# Substitutions in an antibody Fv against a Pseudomonas DUF2845 protein

The target was a DUF2845 domain-containing protein from an unclassified Pseudomonas.

Target sequence (residues cited without a prefix): MSLIILMALTALSAQASMRCENGIASEGDSTEQVLRKCGAPASRKQTGMIEDRRVLDRRKFIGTEEWVYVPRGGMYQHLIFEGSKLVRILSHR

Starting Fv (heavy chain H: and light chain L:, each numbered sequentially): VH: QVHLEESGGGLVKPGGSLRLSCVASGFTFSSYDMSWIRQAPGKGLEWLSYIHKKGDDTSNADSMKGRFTISRDNARSSLYLQVHSLRVEDTAVYYCARDYFDAGFGDTYFDHWGQGTLVTVSS VL: QSALTQPPSASGTPGQRVTISCSGSSSNIEGLYVHWYQQLPGTAPKLLIYSDDERPSGVPDRFSGSRSGTSASLAISGLRSEDEADYYCAAEELNSVPTVFGTGTKVTVL

In silico complex, binder last:
Amino acid sequence: MSLIILMALTALSAQASMRCENGIASEGDSTEQVLRKCGAPASRKQTGMIEDRRVLDRRKFIGTEEWVYVPRGGMYQHLIFEGSKLVRILSHR
Amino acid sequence: QVHLEESGGGLVKPGGSLRLSCVASGFTFSSYDMSWIRQAPGKGLEWLSYIHKKGDDTSNADSMKGRFTISRDNARSSLYLQVHSLRVEDTAVYYCARDYFDAGFGDTYFDHWGQGTLVTVSS
Amino acid sequence: QSALTQPPSASGTPGQRVTISCSGSSSNIEGLYVHWYQQLPGTAPKLLIYSDDERPSGVPDRFSGSRSGTSASLAISGLRSEDEADYYCAAEELNSVPTVFGTGTKVTVL
Repeated sequence: MSLIILMALTALSAQASMRCENGIASEGDSTEQVLRKCGAPASRKQTGMIEDRRVLDRRKFIGTEEWVYVPRGGMYQHLIFEGSKLVRILSHR
Repeated sequence: QVHLEESGGGLVKPGGSLRLSCVASGFTFSSYDMSWIRQAPGKGLEWLSYIHKKGDDTSNADSMKGRFTISRDNARSSLYLQVHSLRVEDTAVYYCARDYFDAGFGDTYFDHWGQGTLVTVSS
Repeated sequence: QSALTQPPSASGTPGQRVTISCSGSSSNIEGLYVHWYQQLPGTAPKLLIYSDDERPSGVPDRFSGSRSGTSASLAISGLRSEDEADYYCAAEELNSVPTVFGTGTKVTVL
């Protein structure tokens, strides 16, 4: 009897992070955690709203925000939040 | 006057475990992030692990995840590295280093190093 | 895990200028600062240059650093016999905490 094991090779995705004076800001952190670890951003704006797919009520939405921290080696750090949760860190000149 | 002194190295068989220690003096230990770096004989430097000054945030090299655990005791001015499931390729001098955060540039570098402690993994 | 690439060796006579290259990528050197460490024979590494071109107190000004694009360079002018050592560049990875070291360069004074 042949046991056929089709194991998809799942790539380990590195969780993006930013080192701050008072801790490491990582994807999954709350806005409160990021403020405590990194302080106030240079700029902060609401960027939109998205449907909260974790709930059955399709009228539930959560806000999106972008925070910008000052350059690190010439790179601005852009933190993208969905609700109060950090979901992406991007770096641009 | 900053001084870092590693200890706890020695000869271990493959699969064994060690706890490395680093005792700090000449500065306020609890005000600084710390890292461990190693150097295999005749080879270059390899960063292993980082711990924040409060001891609440850590980061490890992906290849060492699950085998190395960094910790600190700020009351004793001491840094630790617990190493498990040791392999021959883990033979190296292990350094503790003060991991300085430059708030002005948001930049980090290792401004002070200990003398290192040798771990030899051999049958 | 990518190491920064350095030449394995460099040499000069006393008084000459020696340069050491450090090649990286857009995920490290191009976006972040580069640091240099000196390791004298039988000793621990020591910080030599930080944040591309800054010298710690006690490091003579004949050591200088630069960064351009995905590369960095260390220059030793007025080479002295005490400069015979291994030299390592280092950079952080973008959007991460880990530090990546260069492969190391042995400088020999002839």

All structures were predicted, and every binding outcome was computed from them rather than measured.

## Variant 1: G to D at position L:31, E to P at position L:92

L:G31 grazed R72, G73, M75 and R93, while L:E92 formed a salt bridge with R72. The prediction was that the pair left binding about unchanged, so the starting design stayed.

L:D31 packed against M75 and paired with R93. L:P92 made no stable contact, and other contacts with R72 and E21 disappeared. Gains and losses may have cancelled.

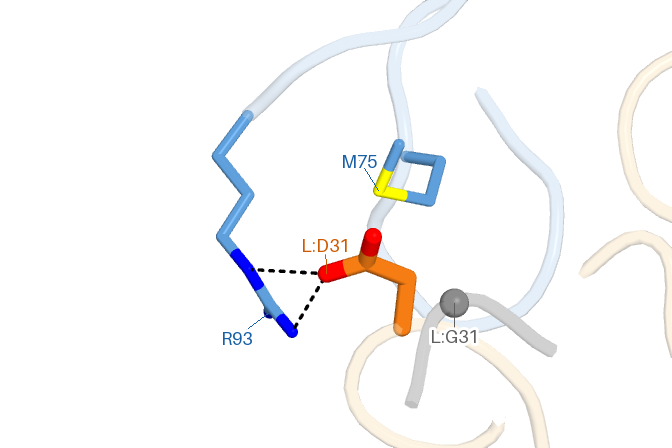
G to D at position L:31 with M75 and R93, showing the old side chain in gray, the new in orange and target residues in blue. These views use one predicted model apiece and draw its polar contacts as dashes; the text follows the consensus of the predictions, so the two can differ.

## Variant 2: D to I at position H:107

H:D107, in CDR-H3, had no lasting contact with the target. Relative to the starting design, the substitution made a better predicted binder and was carried forward.

H:I107 made no stable contact either, and H:F101 lost its packing against E21. The contacts did not explain the gain.

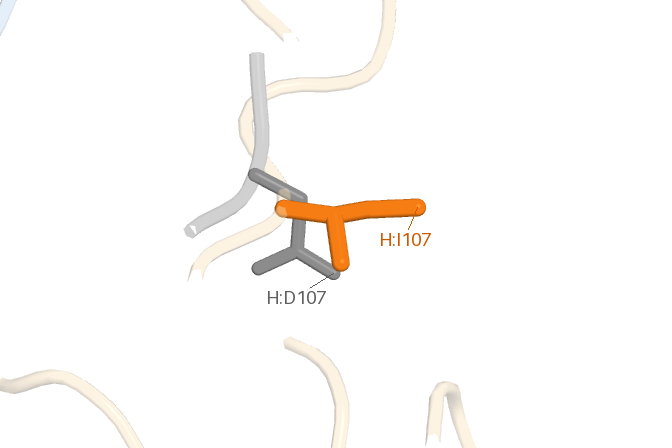
D to I at position H:107, with no target residue near enough to draw.

## Variant 3: P to A at position L:98

L:P98, in CDR-L3, had no consistent target partner. With this substitution, predicted affinity rose, and it was kept.

L:A98 also lacked a partner, but L:V97 and H:T108 gained packing against R19, while H:D99 lost its backbone hydrogen bond to it. Removing the rigid proline may have let the neighbouring valine settle against the arginine.

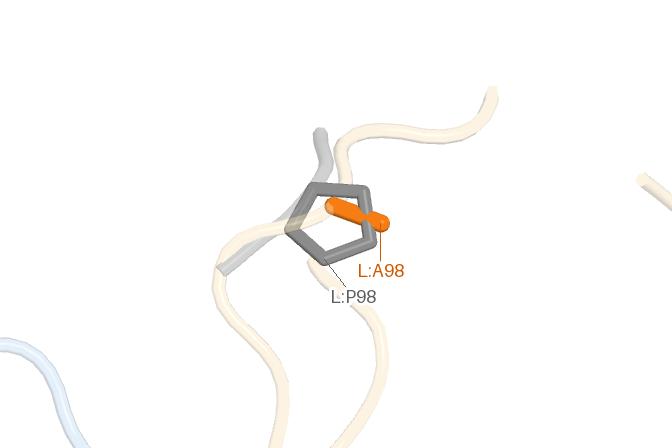
P to A at position L:98, with no target residue near enough to draw.

## Variant 4: D to F at position H:33, Y to K at position H:100

H:D33, in CDR-H1, formed a salt bridge with R19, which H:Y100 only brushed. The pair was predicted to weaken binding greatly and was dropped.

No reliable pose emerged. Removing an acid and adding a positive charge near R19 probably disfavoured that arginine, though neither substitution was tested alone.

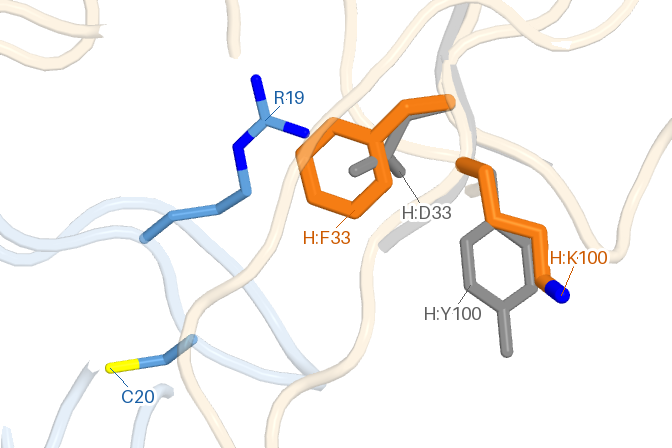
D to F at position H:33 and Y to K at position H:100, overlaid on the earlier pose, with R19 and C20.

## Variant 5: G to S at position H:106, E to R at position L:92

H:G106 lightly touched R72, the salt-bridge partner of L:E92. Relative to the best design so far, the pair made a far poorer predicted binder and was discarded.

H:S106 packed against P71, and CDR-H3 gained contacts with R72. However, L:R92 found no stable partner, and L:Y33 left G73. Reversing the charge near R72 was a plausible cause, although losing the flexible glycine could also have mattered.

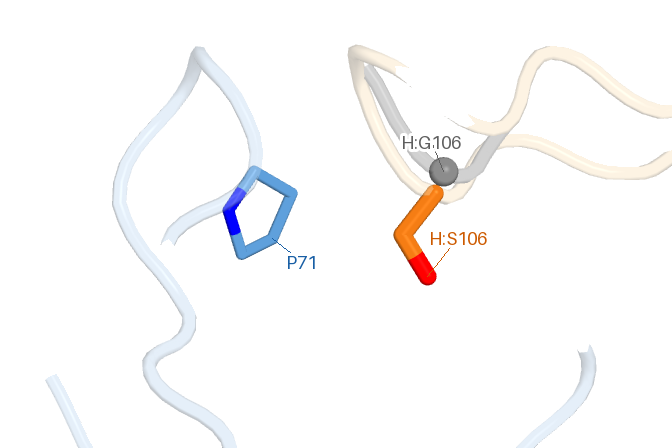
G to S at position H:106 with P71, the old binder overlaid on the new pose.

## Variant 6: H to K at position H:52, S to Q at position H:59

In CDR-H2, H:H52 hydrogen-bonded to the E21 and G23 backbone and lay against N22 and G23, while H:S59 grazed I24. With these substitutions, modelled affinity fell, and neither was kept.

H:K52 bonded to the C20 and E21 backbone and packed against G23 and I24, and H:Q59 bonded to S17. The lysine also brought positive charge close to R19, which may have outweighed the new bonds.

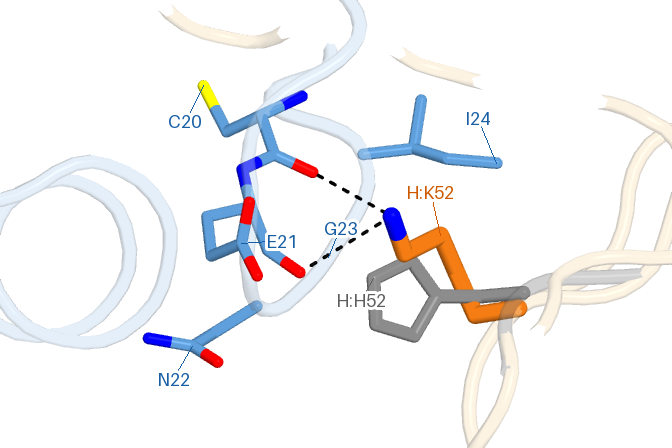
H to K at position H:52, with C20 through I24.

## Variant 7: Y to F at position L:33, V to G at position L:97

L:Y33 rested against G73, and L:V97 against R19 and I24. The prediction was much weaker binding, so the pair was dropped.

The complex could not be modelled confidently. Glycine removed a hydrophobic side chain and probably loosened CDR-L3, but a cost from the missing tyrosine hydroxyl could not be excluded.

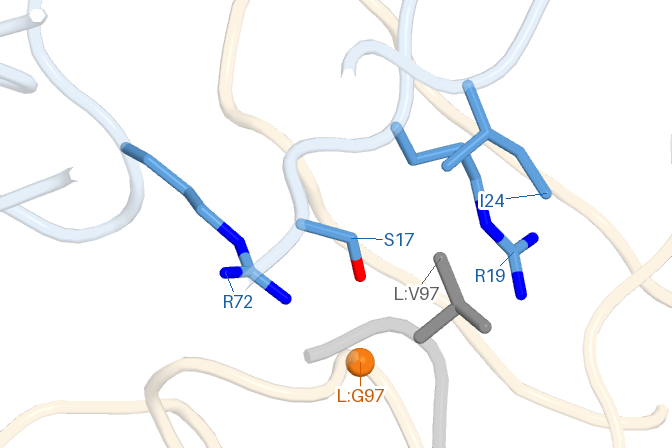
V to G at position L:97, overlaid on the earlier pose, with S17, R19, I24 and R72.

## Variant 8: H to N at position H:52, G to D at position L:31

H:H52 contacted E21 through G23, and L:G31 skimmed R72, G73, M75 and R93. Compared with the best design so far, the pair made a roughly equivalent predicted binder and was not adopted.

H:N52 hydrogen-bonded to the N22 backbone but lacked the ring's packing, and H:D57 stopped packing against I24. L:D31 again engaged M75 and R93, possibly offsetting those losses.

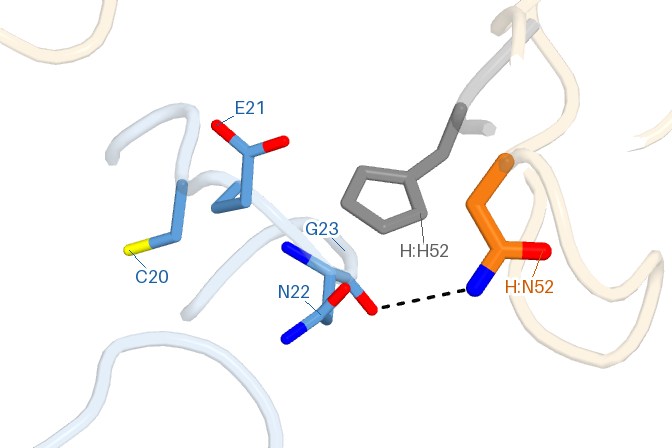
H to N at position H:52, with C20 through G23.

## Variant 9: G to L at position L:31

L:G31, in CDR-L1, made only glancing contacts around M75 and R93. With leucine there, computed affinity fell, and glycine stayed.

L:L31 packed against M75, as aspartate had, but could not form a salt bridge with R93. This suggested that packing alone did not repay the cost of replacing glycine.

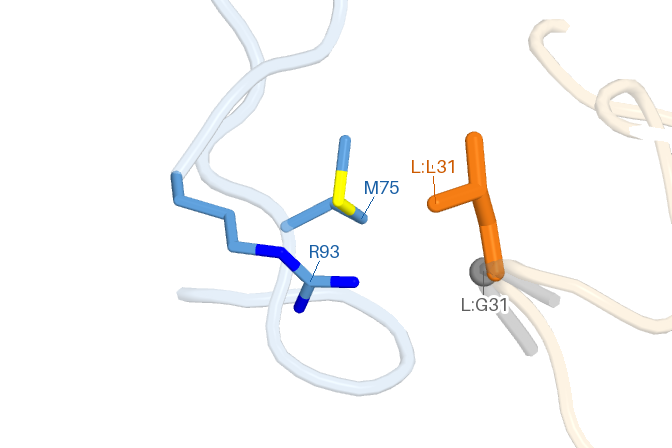
G to L at position L:31, with M75 and R93.

## Variant 10: E to A at position L:30, V to L at position L:97

The L:E30 backbone hydrogen-bonded to R93, and L:V97 sat against R19 and I24. The pair was predicted to weaken binding sharply and was discarded.

L:A30 had no stable contact. L:L97 kept both partners, but neighbouring L:S96 lost its backbone bond with S17. The longer leucine may have displaced the loop, and removing an acid near R93 may have added to the cost.

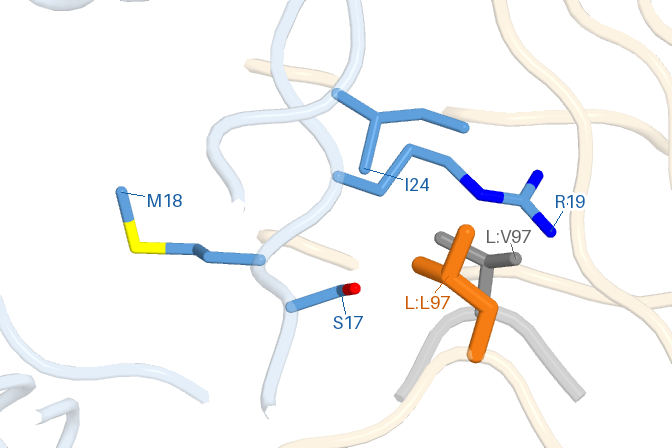
V to L at position L:97, with S17, M18, R19 and I24.

## Variant 11: D to E at position H:57, T to S at position H:58

H:D57 packed against G23 and I24, bonded to the I24 backbone and formed a salt bridge with K37. H:T58 grazed I24. Relative to the best design so far, the pair made a much poorer predicted binder and was dropped.

H:E57 retained both polar contacts but lost the packing, while H:S58 still grazed I24. The extra methylene of glutamate may have spoiled a close fit, or serine may have supported the loop less well.

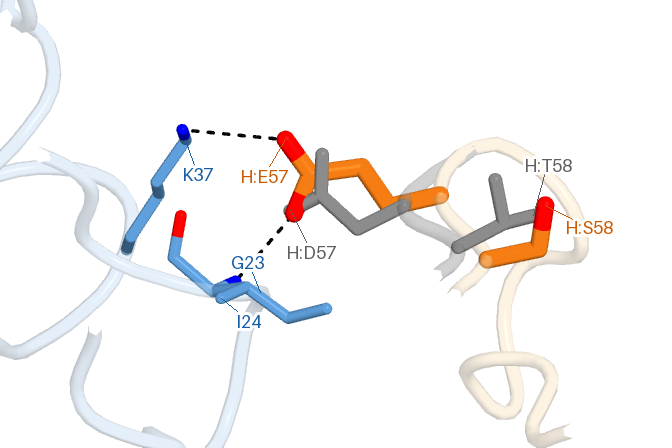
D to E at position H:57 and T to S at position H:58, with G23, I24 and K37.

## Variant 12: H to F at position H:52, F to L at position H:105

H:H52 met E21 through G23 with hydrogen bonds and packing, and H:F105 shared a backbone bond with G73. With these substitutions, predicted affinity rose, and both were carried forward.

H:F52 lay across E21, N22 and G23 without the hydrogen bonds. H:L105 only brushed P71 through G73, and H:K53 lost a salt bridge with E21. A nonpolar ring may have suited the flat surface around G23, although the gain could not be assigned to either substitution.

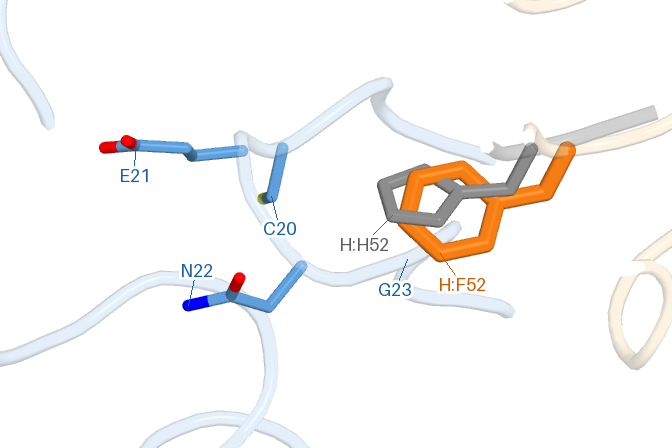
H to F at position H:52, with C20 through G23.

## Variant 13: D to N at position H:57, V to N at position L:97

H:D57 engaged I24 and K37, while L:V97 packed against R19 and I24. The prediction was far weaker binding, and neither substitution was kept.

There was no dependable pose to inspect. The pair removed the charge facing K37 and put a polar amide beside hydrophobic I24, either of which could have been costly.

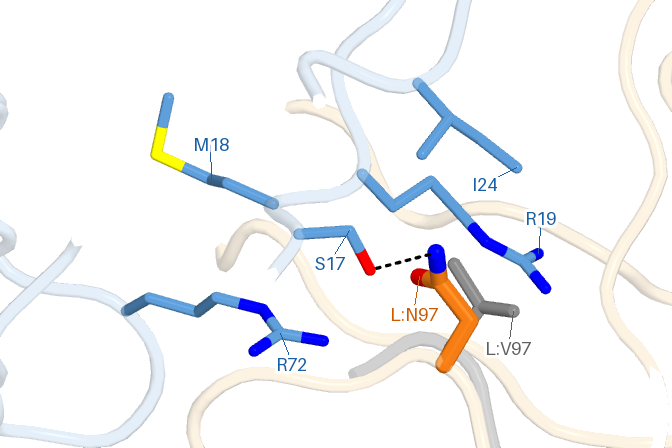
V to N at position L:97, with S17, M18, R19, I24 and R72.

## Variant 14: D to Y at position H:57, S to F at position L:96

H:D57 contacted I24 and K37, and the L:S96 backbone bonded to S17 and R72. Against the best design so far, the pair made a far poorer predicted binder and was discarded.

The pose shifted. H:Y57 kept only packing against I24, L:F96 merely grazed Q15 and S17, and L:E92 switched from R72 to R19. The large rings probably did not fit where small residues had allowed close polar contacts.

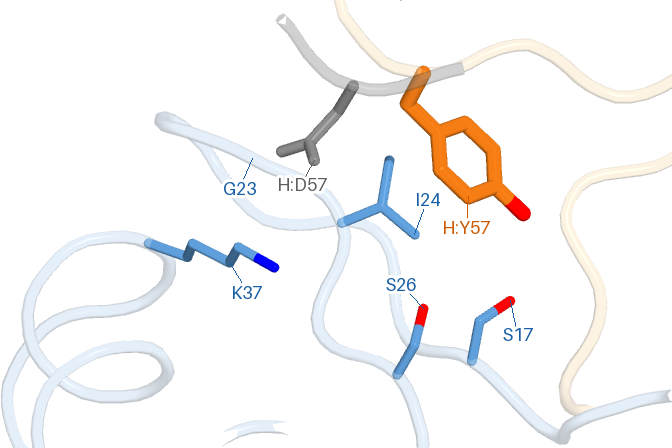
D to Y at position H:57, with S17, G23, I24, S26 and K37.

## Variant 15: K to R at position H:53

H:K53, in CDR-H2, scarcely reached E21. With arginine there, modelled affinity held about steady, and lysine stayed.

H:R53 hydrogen-bonded to N22 and the E21 backbone, while L:S96 lost its bond to R72. The trade apparently brought no net benefit.

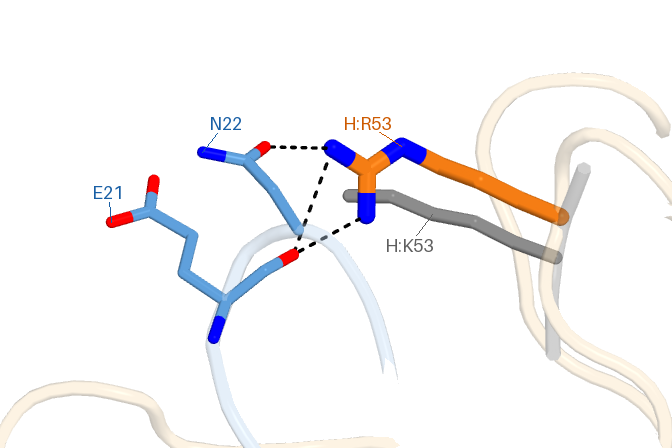
K to R at position H:53, with E21 and N22.

## Variant 16: A to L at position H:103, G to D at position L:31

H:A103, in CDR-H3, grazed E21, and L:G31 skimmed R72 through M75 and R93. The pair was predicted to strengthen binding and was carried forward.

In a shifted pose, H:L103 packed against R72, and L:D31 engaged M75 and R93. H:G104 gained a backbone bond with G73, and framework residues H:W47 and H:D62 reached A14, while L:L32 and L:E92 released R72. Since L:D31 had appeared in two neutral pairs, any benefit from it probably depended on the accompanying substitution.

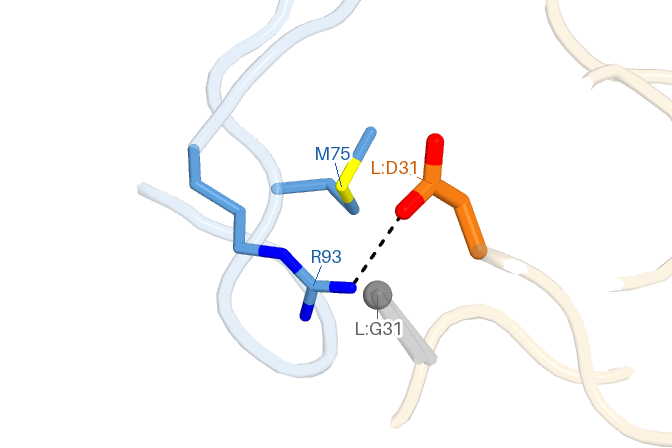
G to D at position L:31, with M75 and R93.

## Variant 17: Y to D at position H:50

H:Y50, in CDR-H2, lay against R19 and I24. Relative to the best design so far, the substitution made a much poorer predicted binder and was dropped.

H:D50 formed a salt bridge with R19, but the ring's packing and the framework contacts with S13 and A14 vanished. With H:D33 and H:D99 already paired to R19, a third acid probably offered less than the aromatic surface had.

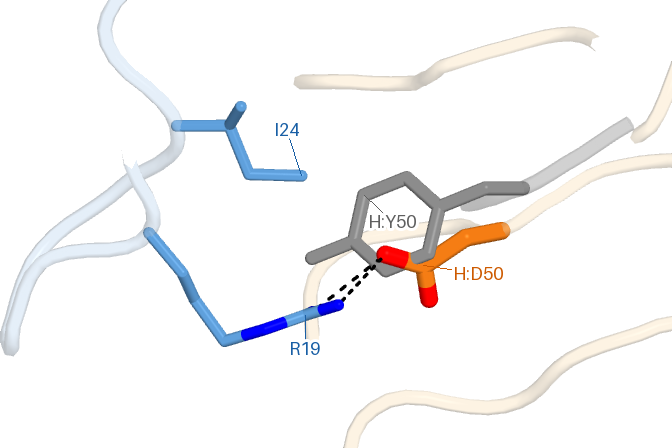
Y to D at position H:50, with R19 and I24.

## The resulting design

Variant 16 was the overall best, with a confidently modelled interface and far better predicted binding than the start. Its new residues were H:F52, H:L103, H:L105, H:I107, L:D31 and L:A98.

Final sequence: VH: QVHLEESGGGLVKPGGSLRLSCVASGFTFSSYDMSWIRQAPGKGLEWLSYIFKKGDDTSNADSMKGRFTISRDNARSSLYLQVHSLRVEDTAVYYCARDYFDLGLGITYFDHWGQGTLVTVSS VL: QSALTQPPSASGTPGQRVTISCSGSSSNIEDLYVHWYQQLPGTAPKLLIYSDDERPSGVPDRFSGSRSGTSASLAISGLRSEDEADYYCAAEELNSVATVFGTGTKVTVL

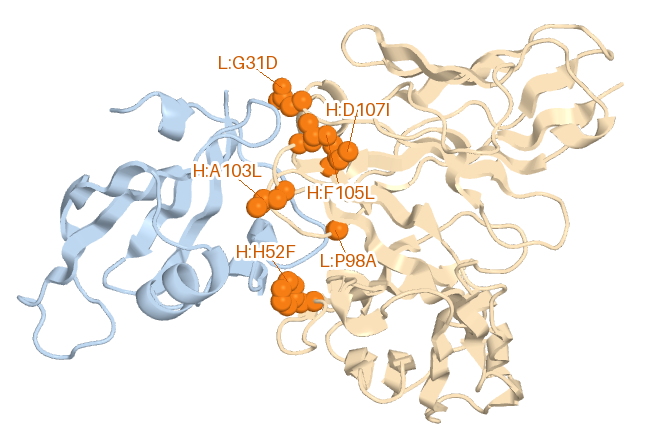
The whole final complex, with the target pale blue, the binder pale orange and side chains that differ from the start as orange spheres.

## What the predictions favoured

The interface centred on R19 and I24. The predictions favoured acids at H:33 and H:99 for the arginine's charge, surrounded by packing from H:Y50, H:F101, H:T108 and L:V97. The case for a ring at H:50 rested on a single substitution. Aspartate at H:57, reaching I24 and K37, and valine at L:97 also appeared important: every variant replacing either fared far worse, though each carried a second substitution.

Around this centre, the favoured design had an uncharged ring at H:52 over E21 through G23, a leucine at H:103 against R72 and an acid at L:31 facing R93, all introduced in paired substitutions. L:N95 and L:S96 held S17 through backbone bonds. Isoleucine at H:107 and alanine at L:98 each helped without stable target contact.

The predictions argued against adding positive charge near R19 or at L:92, placing leucine at L:31, putting bulky rings at H:57 and L:96 together, and trading the packing at H:50 for another salt bridge.